The starting design is a 65-residue helical minibinder that lies against the helices of an Hpt domain-containing protein from Micrococcaceae. All structures and outcomes here are computed predictions, with nothing measured in the lab.

Target: MPSGGDEPDGRGVPAPGPDGTGDGQNLPLVDTGVLQDLEDQLGRADLATNFVKDYAALWDQRERRLAVSLADEDCDAALDAVISLRVSSAMVGARRLAGLAQALERAVRKGDLSRGCSVLGQISLHGRATVTELEIDYLRQRA

Starting design: MSEEMRKQVEFVAEKMAEGKTIEEIVQLFKIEFPEAAGYFKNDKELRRLIKAYIDNINILLKRAQ

In silico complex, binder last:
Amino acid sequence: MPSGGDEPDGRGVPAPGPDGTGDGQNLPLVDTGVLQDLEDQLGRADLATNFVKDYAALWDQRERRLAVSLADEDCDAALDAVISLRVSSAMVGARRLAGLAQALERAVRKGDLSRGCSVLGQISLHGRATVTELEIDYLRQRA
Amino acid sequence: MSEEMRKQVEFVAEKMAEGKTIEEIVQLFKIEFPEAAGYFKNDKELRRLIKAYIDNINILLKRAQ
């Protein structure tokens, strides 16, 4: 049993997906439960909304930082950028992106640039969808 | 967010409220979460995580006041 790259629920093995390597493909792009919990605890919806707005506004810059740091093979900059992405994604409820950021972080630590570039491609693809879903789902539910 | 990450964020937020510097929080984090801190090769790398926590906590708390 070579790998054990599972997340918090170590009891069961996730159902096998179609021959994909995306262990985050069964996760929603956005888990509104995370922001719901923050709103319930703080009693103010504007806190979560402003956090989403900041996350969305920073998306292009975050993606550019990742791409440049990987192209430059600057491991310090890449770790800085991807850890920042992982934390912000986890806090905003962007579960798929948080998982992808974790995978990119591991690739950078191993010096595996080929895998890093592949994971960055997945981040770019799903990140635009995630930002769109956050803006639509959150602003529409609040309007 | 995982349960472990939530505890880490709460810890960092608590130390920020106590007026600790990022360098102090790095050292306190190593004591409180030795397994998580051990994932990082040195304090410089751990500091990246702590800074990310601080930055996001500041965004959230700034709007709360």
């Amino acid at each position: 049993m070579p790998s054990g790259g599972d997340e918090p629920d170590g009891r069961g093995v996730p159902a096998p997906g179609p021959d994909g390597t995306g262990d985050g493909q069964n996760l929603p792009l956005v888990d509104t439960g995370v922001l719901q919990d923050l709103e319930d605890q703080l009693g103010r919806a504007d806190l979560a909304t402003n956090f989403v707005k900041d996350y969305a506004a920073l998306w292009d810059q975050r993606e550019r930082r990742l791409a440049v740091s990987l192209a430059d093979e600057d491991c310090d900059a890449a770790l800085d950028a991807v850890i920042s992405l992982r934390v912000s994604s986890a806090m905003v409820g962007a579960r798929r992106l948080a998982g992808l950021a974790q995978a990119l972080e591991r690739a950078v630590r191993k010096g595996d640039l080929s895998r890093g570039c592949s994971v960055l491609g997945q981040i770019s693809l799903h990140g635009r969808a995630t930002v769109t879903e956050l803006e639509i789902d959150y602003l529409r539910q609040r309007a | 967010m995982s349960e472990e990450m939530r505890k880490q964020v709460e810890f960092v937020a608590e130390k920020m409220a106590e007026g600790k510097t990022i360098e102090e929080i790095v050292q306190l984090f190593k004591i409180e979460f030795p397994e998580a801190a051990g994932y990082f090769k040195n304090d410089k790398e751990l500091r990246r995580l702590i800074k990310a926590y601080i930055d996001n906590i500041n965004i959230l708390l700034k709007r709360a006041q």

The binder's fourth helix makes most of the contact. At one end, K44 and R48 form salt bridges with target D76. In the middle, A52, Y53 and N56 gather around target V87, and farther along, I59 and L60 reach target F51 and L47, respectively. Binder M5 and Y39 contribute from the first and third helices.

## E to W at position 45

Binder E45, in the fourth helix, only grazes target L79 and R109. The model suggests that W leaves affinity about where it was. The indole rests against both residues, but the added contact brings no evident benefit.

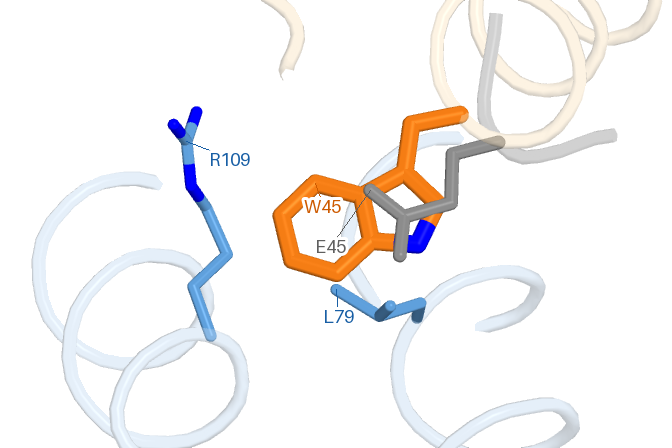
E to W at position 45, with the old side chain gray, the new one orange, and target L79 and R109 blue. Each close-up shows one of several predicted models, with close polar atoms joined by dashes; the description keeps to bonds found in a majority of the models.

## Y to L at position 39

Binder Y39 hydrogen-bonds to target R109. On the prediction, I'd call L neutral for binding. Leucine makes no lasting target contact, while binder R6 picks up target Q41. The hydrogen bond appears dispensable.

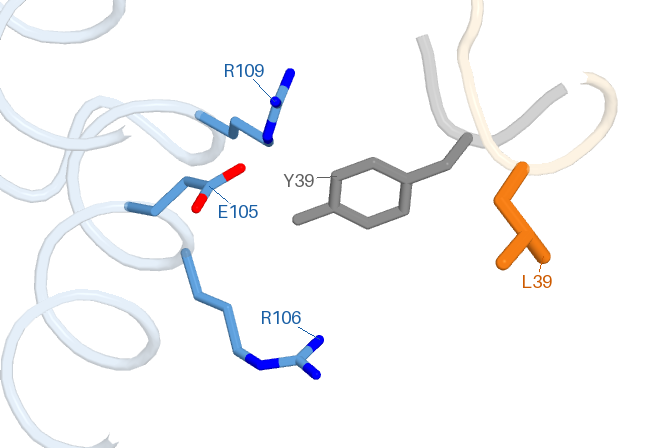
Y to L at position 39, with target E105, R106 and R109.

## Y to M at position 39

This mutation trades the same tyrosine, bonded to target R109, for a flexible nonpolar chain. Incorporating M is not expected to alter affinity much. It too finds no stable partner, again suggesting that the bond adds little.

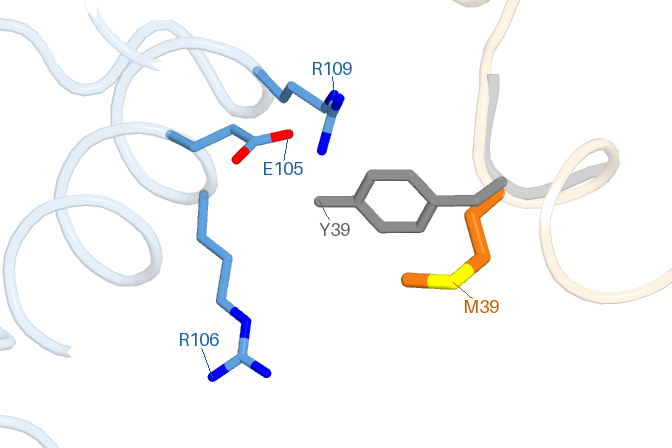
Y to M at position 39, with target E105, R106 and R109.

## E to F at position 45

A phenyl ring replaces the glutamate that skims target L79 and R109. Predicted binding drops. F45 leans on L79 alone, so losing touch with R109, which both E and W reach, may be the cost.

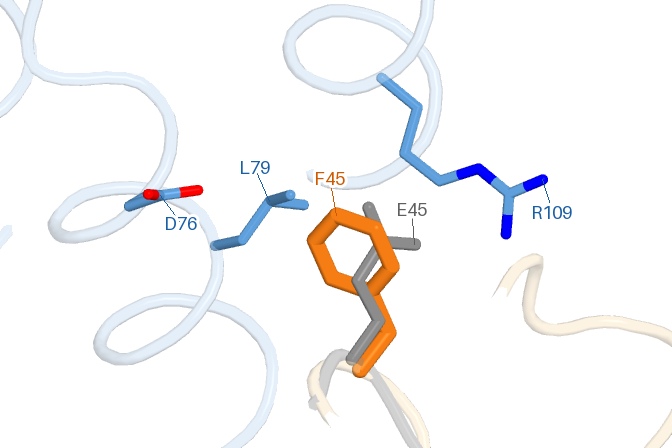
E to F at position 45, with target D76, L79 and R109.

## A to M at position 52

Binder A52 nestles against target I83 and V87. The M variant is modelled to engage the target less strongly than the parent sequence does. It keeps both contacts and adds target S84, but the longer chain probably crowds a spot where the helices sit close.

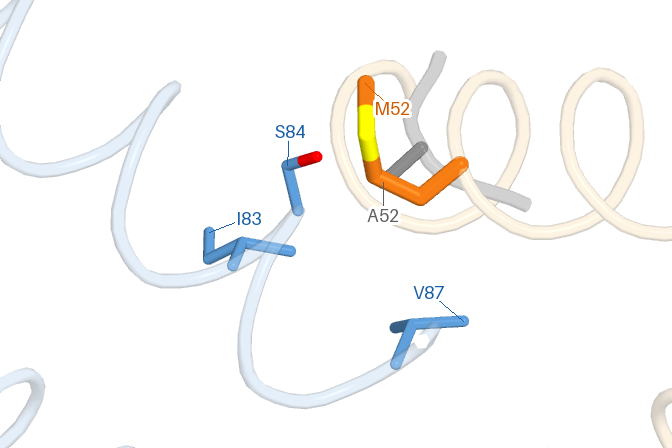
A to M at position 52, with target I83, S84 and V87.

## M to H at position 5

From the first helix, binder M5 covers target V87 and A90. The model suggests that H leaves affinity lower than before. Only the A90 contact survives, and a rigid, polar ring likely suits this nonpolar patch less well.

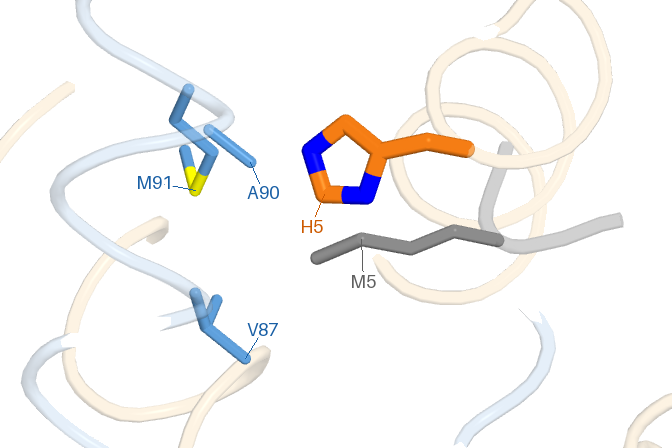
M to H at position 5, with target V87, A90 and M91.

## Y to Q at position 39

Here a polar amide replaces the tyrosine bonded to target R109. I'd call Q neutral for predicted binding. Like L and M, it holds no target contact, so the interface seems to depend little on this side chain.

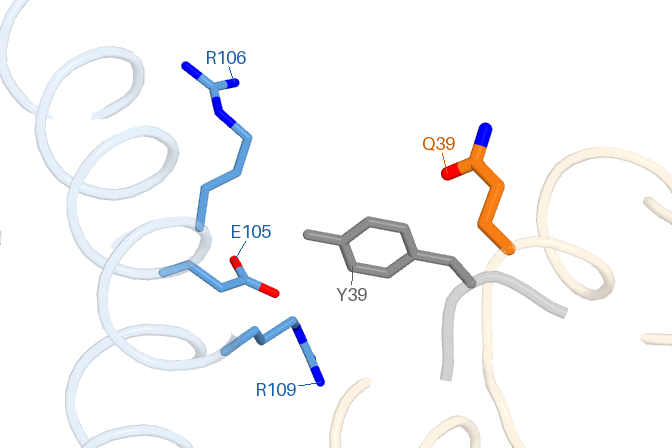
Y to Q at position 39, with target E105, R106 and R109.

## N to K at position 56

Binder N56 sits mid-interface against target V87, S88 and M91. Incorporating K is predicted to reduce affinity sharply. Lysine touches target F51, S88 and M91 and hydrogen-bonds to S84, but it also brings a positive charge near target R62. Repulsion plausibly outweighs the new contacts.

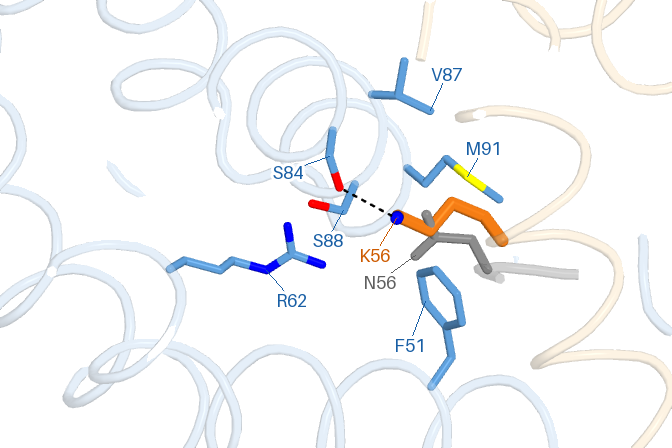
N to K at position 56, with target F51, R62, S84, S88 and M91.

## L to M at position 60

Binder L60, late in the fourth helix, contacts only target L47. Given M, computed binding rises. Methionine reaches target L38, L47, F51 and M91, probably because an unbranched chain can bend into this hydrophobic cluster. Binder R6 and V9 also gain contact with target Q41 and M91, respectively. This variant becomes the parent sequence.

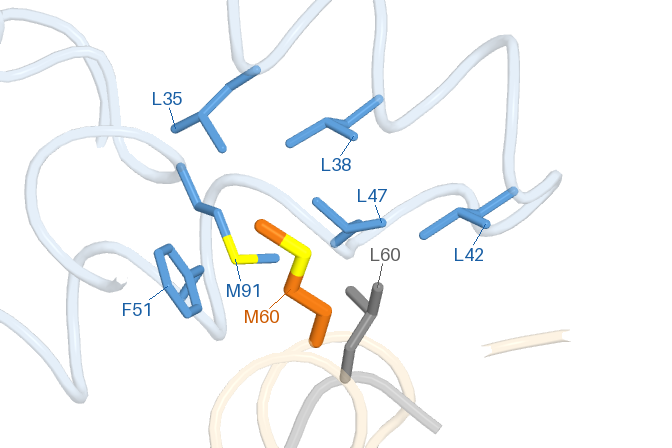
L to M at position 60, with target L38, L47, F51 and M91.

## N to Q at position 56

In the new parent sequence, N56 lies against target F51, S88 and M91. The Q variant is predicted to engage the target about as strongly. The longer amide keeps the same partners, suggesting room for an extra methylene, and the parent sequence retains N.

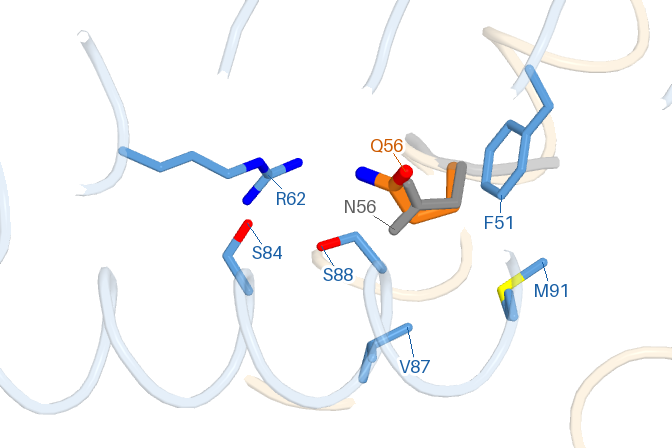
N to Q at position 56, with target F51, R62, S88 and M91.

## E to F at position 35

Binder E35, in the third helix, has no regular partner on the target. The model suggests that F leaves affinity essentially unchanged. The ring finds no partner either, so this position appears to lie outside the interface.

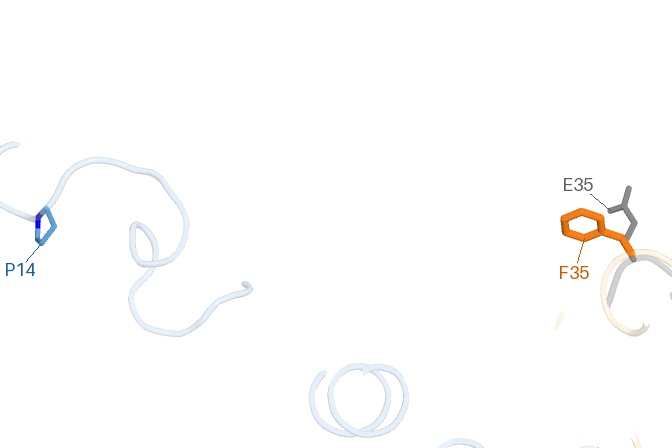
E to F at position 35, with target P14.

## R to A at position 6 and Y to F at position 39

Binder R6 forms a salt bridge with target D37 and a backbone hydrogen bond with Q41, while binder Y39 now just brushes target P14. I'd call the pair a predicted loser for binding. A6 only skims target L38 and Q41, F39 meets target D9 and R11, and the binder shifts, taking its M5 off target V87. Losing the arginine's polar bonds may be responsible, but neither mutation is tested alone.

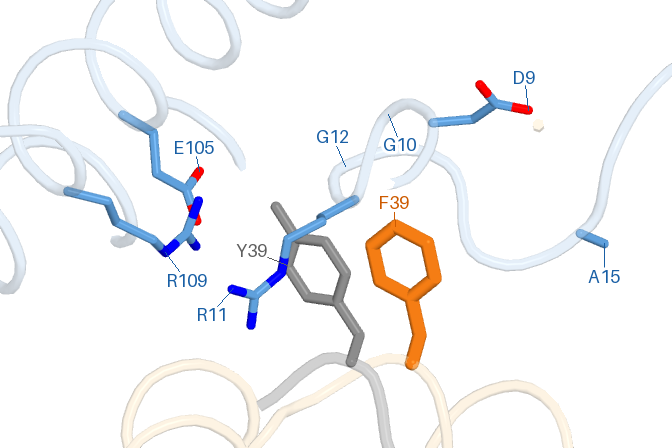
Y to F at position 39, with target D9, R11 and R109.

## R to Y at position 48

Binder R48 pairs with the charges of target D76 and D80 and lies along L79 and I83. Incorporating Y is expected to boost affinity. The ring covers target L79, D80 and I83, and the hydroxyl bonds to the D76 backbone, which may suit this partly nonpolar surface better than salt bridges do. The binder also shifts, so that its Y39 regains target R109 and its M60 leaves target L47. Y48 joins M60 in the parent sequence.

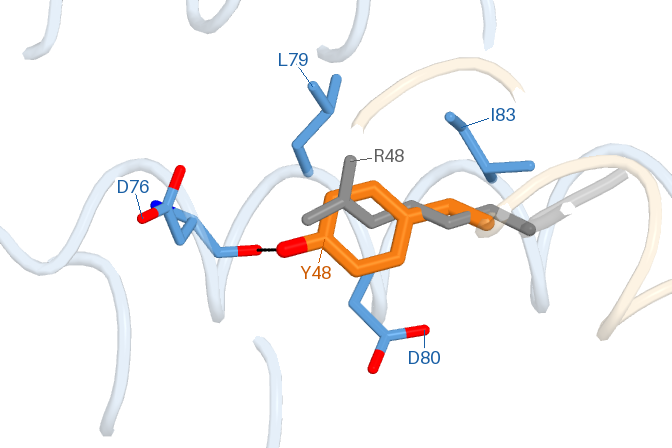
R to Y at position 48, with target D76, L79, D80 and I83.

## N to M at position 56

Binder N56 still touches target F51, S88 and M91. Given M, modelled binding stays level. Those contacts persist, although the binder shifts and its Y39 trades target R109 for R11. The site apparently accepts an uncharged chain with or without an amide.

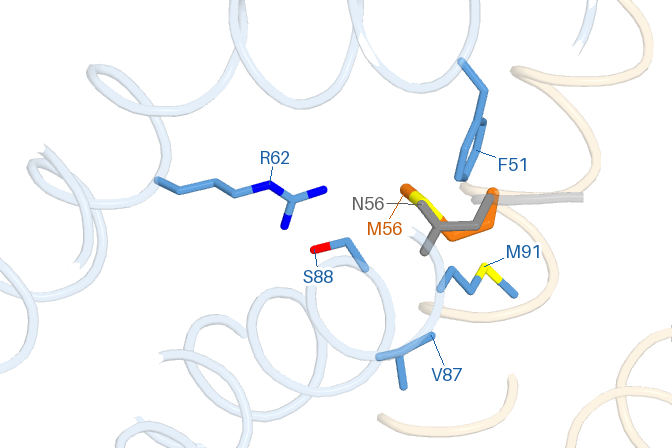
N to M at position 56, with target F51, R62, S88 and M91.

## Y to V at position 48

Binder Y48 spans target L79, D80 and I83 and bonds to the D76 backbone. The V variant is computed to engage the target about as strongly as the parent sequence does. Valine keeps only D80 and I83, while binder M1 and R6 gain contacts elsewhere. Those may compensate, or nonpolar contact at position 48 may matter more than the hydrogen bond. The parent sequence keeps Y.

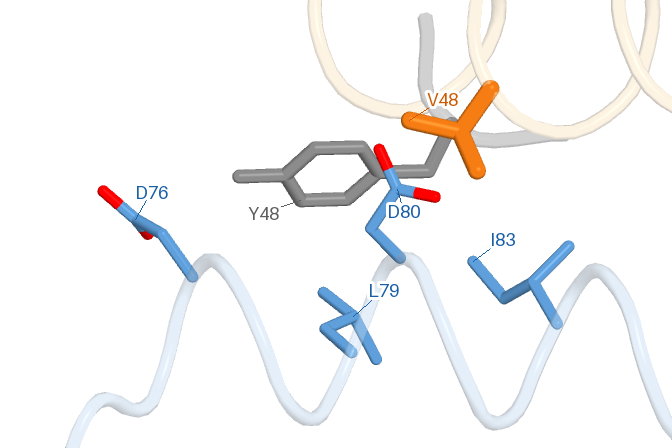
Y to V at position 48, with target D76, L79, D80 and I83.

## K to E at position 41 and R to K at position 63

Binder K41 sits in a loop without a stable target contact, and R63, near the end of the fourth helix, grazes target L47. The model suggests that the pair leaves affinity about where it was. E41 remains unengaged and K63 meets target N50. Binder N56 gains a hydrogen bond to target S88 while binder M60 loses target M91, changes that may cancel.

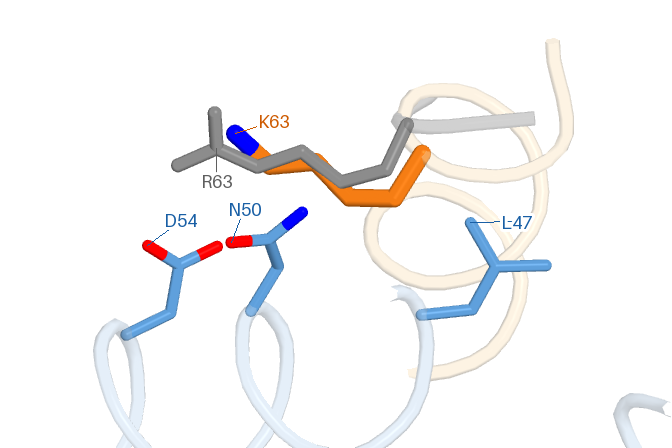
R to K at position 63, with target L47, N50 and D54.

## R to S at position 63

A small polar residue replaces the arginine that brushes target L47. Incorporating S is not predicted to alter affinity appreciably. Serine settles against L47, and binder M60 again loses target M91. The long, charged chain seems unnecessary here.

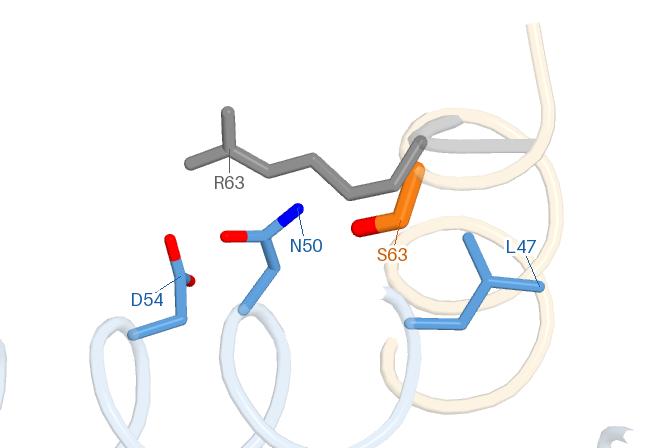
R to S at position 63, with target L47, N50 and D54.

## N to Q at position 56 and R to H at position 63

Binder N56 contacts target F51, S88 and M91, while binder R63 hardly reaches target L47. Given both mutations, predicted binding rises. Q56 keeps the same partners, and H63 rests on target N50 and hydrogen-bonds to D54. Since Q56 alone is neutral in an earlier parent sequence, histidine is the likelier contributor, though it is never tested alone. Both mutations are kept.

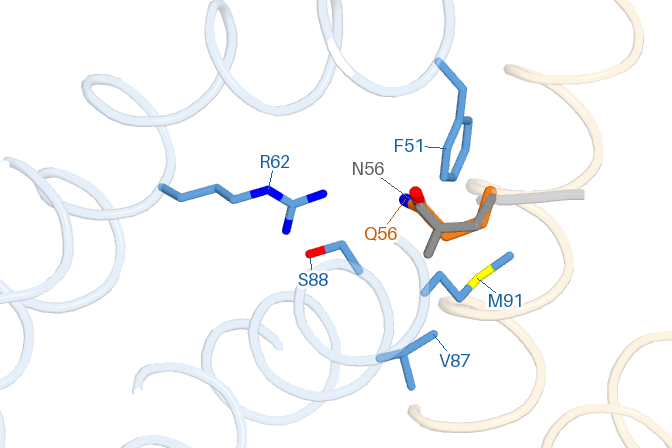
N to Q at position 56, with target F51, R62, S88 and M91.

## The resulting design and its interface

The best-ranked variant carries Y48, Q56, M60 and H63. Its interface is modelled with confidence, and its predicted binding is far better than that of the starting design.

Final design: MSEEMRKQVEFVAEKMAEGKTIEEIVQLFKIEFPEAAGYFKNDKELRYLIKAYIDQINIMLKHAQ

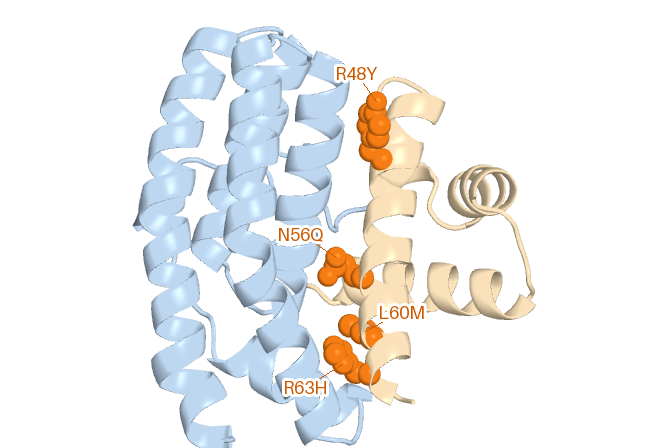
The whole final complex, with the target pale blue, the binder pale orange and the side chains that differ from the start as orange spheres.

The predictions favor a binder helix with an uncharged central face laid across target I83, V87, M91 and F51. On the binder, that means Y or V at position 48, a small residue such as A at 52, uncharged N, Q or M at 56, and flexible, nonpolar M at 60 and 5. Polar contacts line the edges: binder K44, E45, K51 and K62 form salt bridges with target D76, R109, D80 and D54, respectively, and binder H63, favored alongside Q56, also bonds to D54. Binder positions 35 and 39 tolerate the single mutations tried.

The predictions argue most strongly against a positive charge at position 56, near target R62. They also disfavor bulk at 52, H at 5, F at 45, and A at 6 combined with F at 39.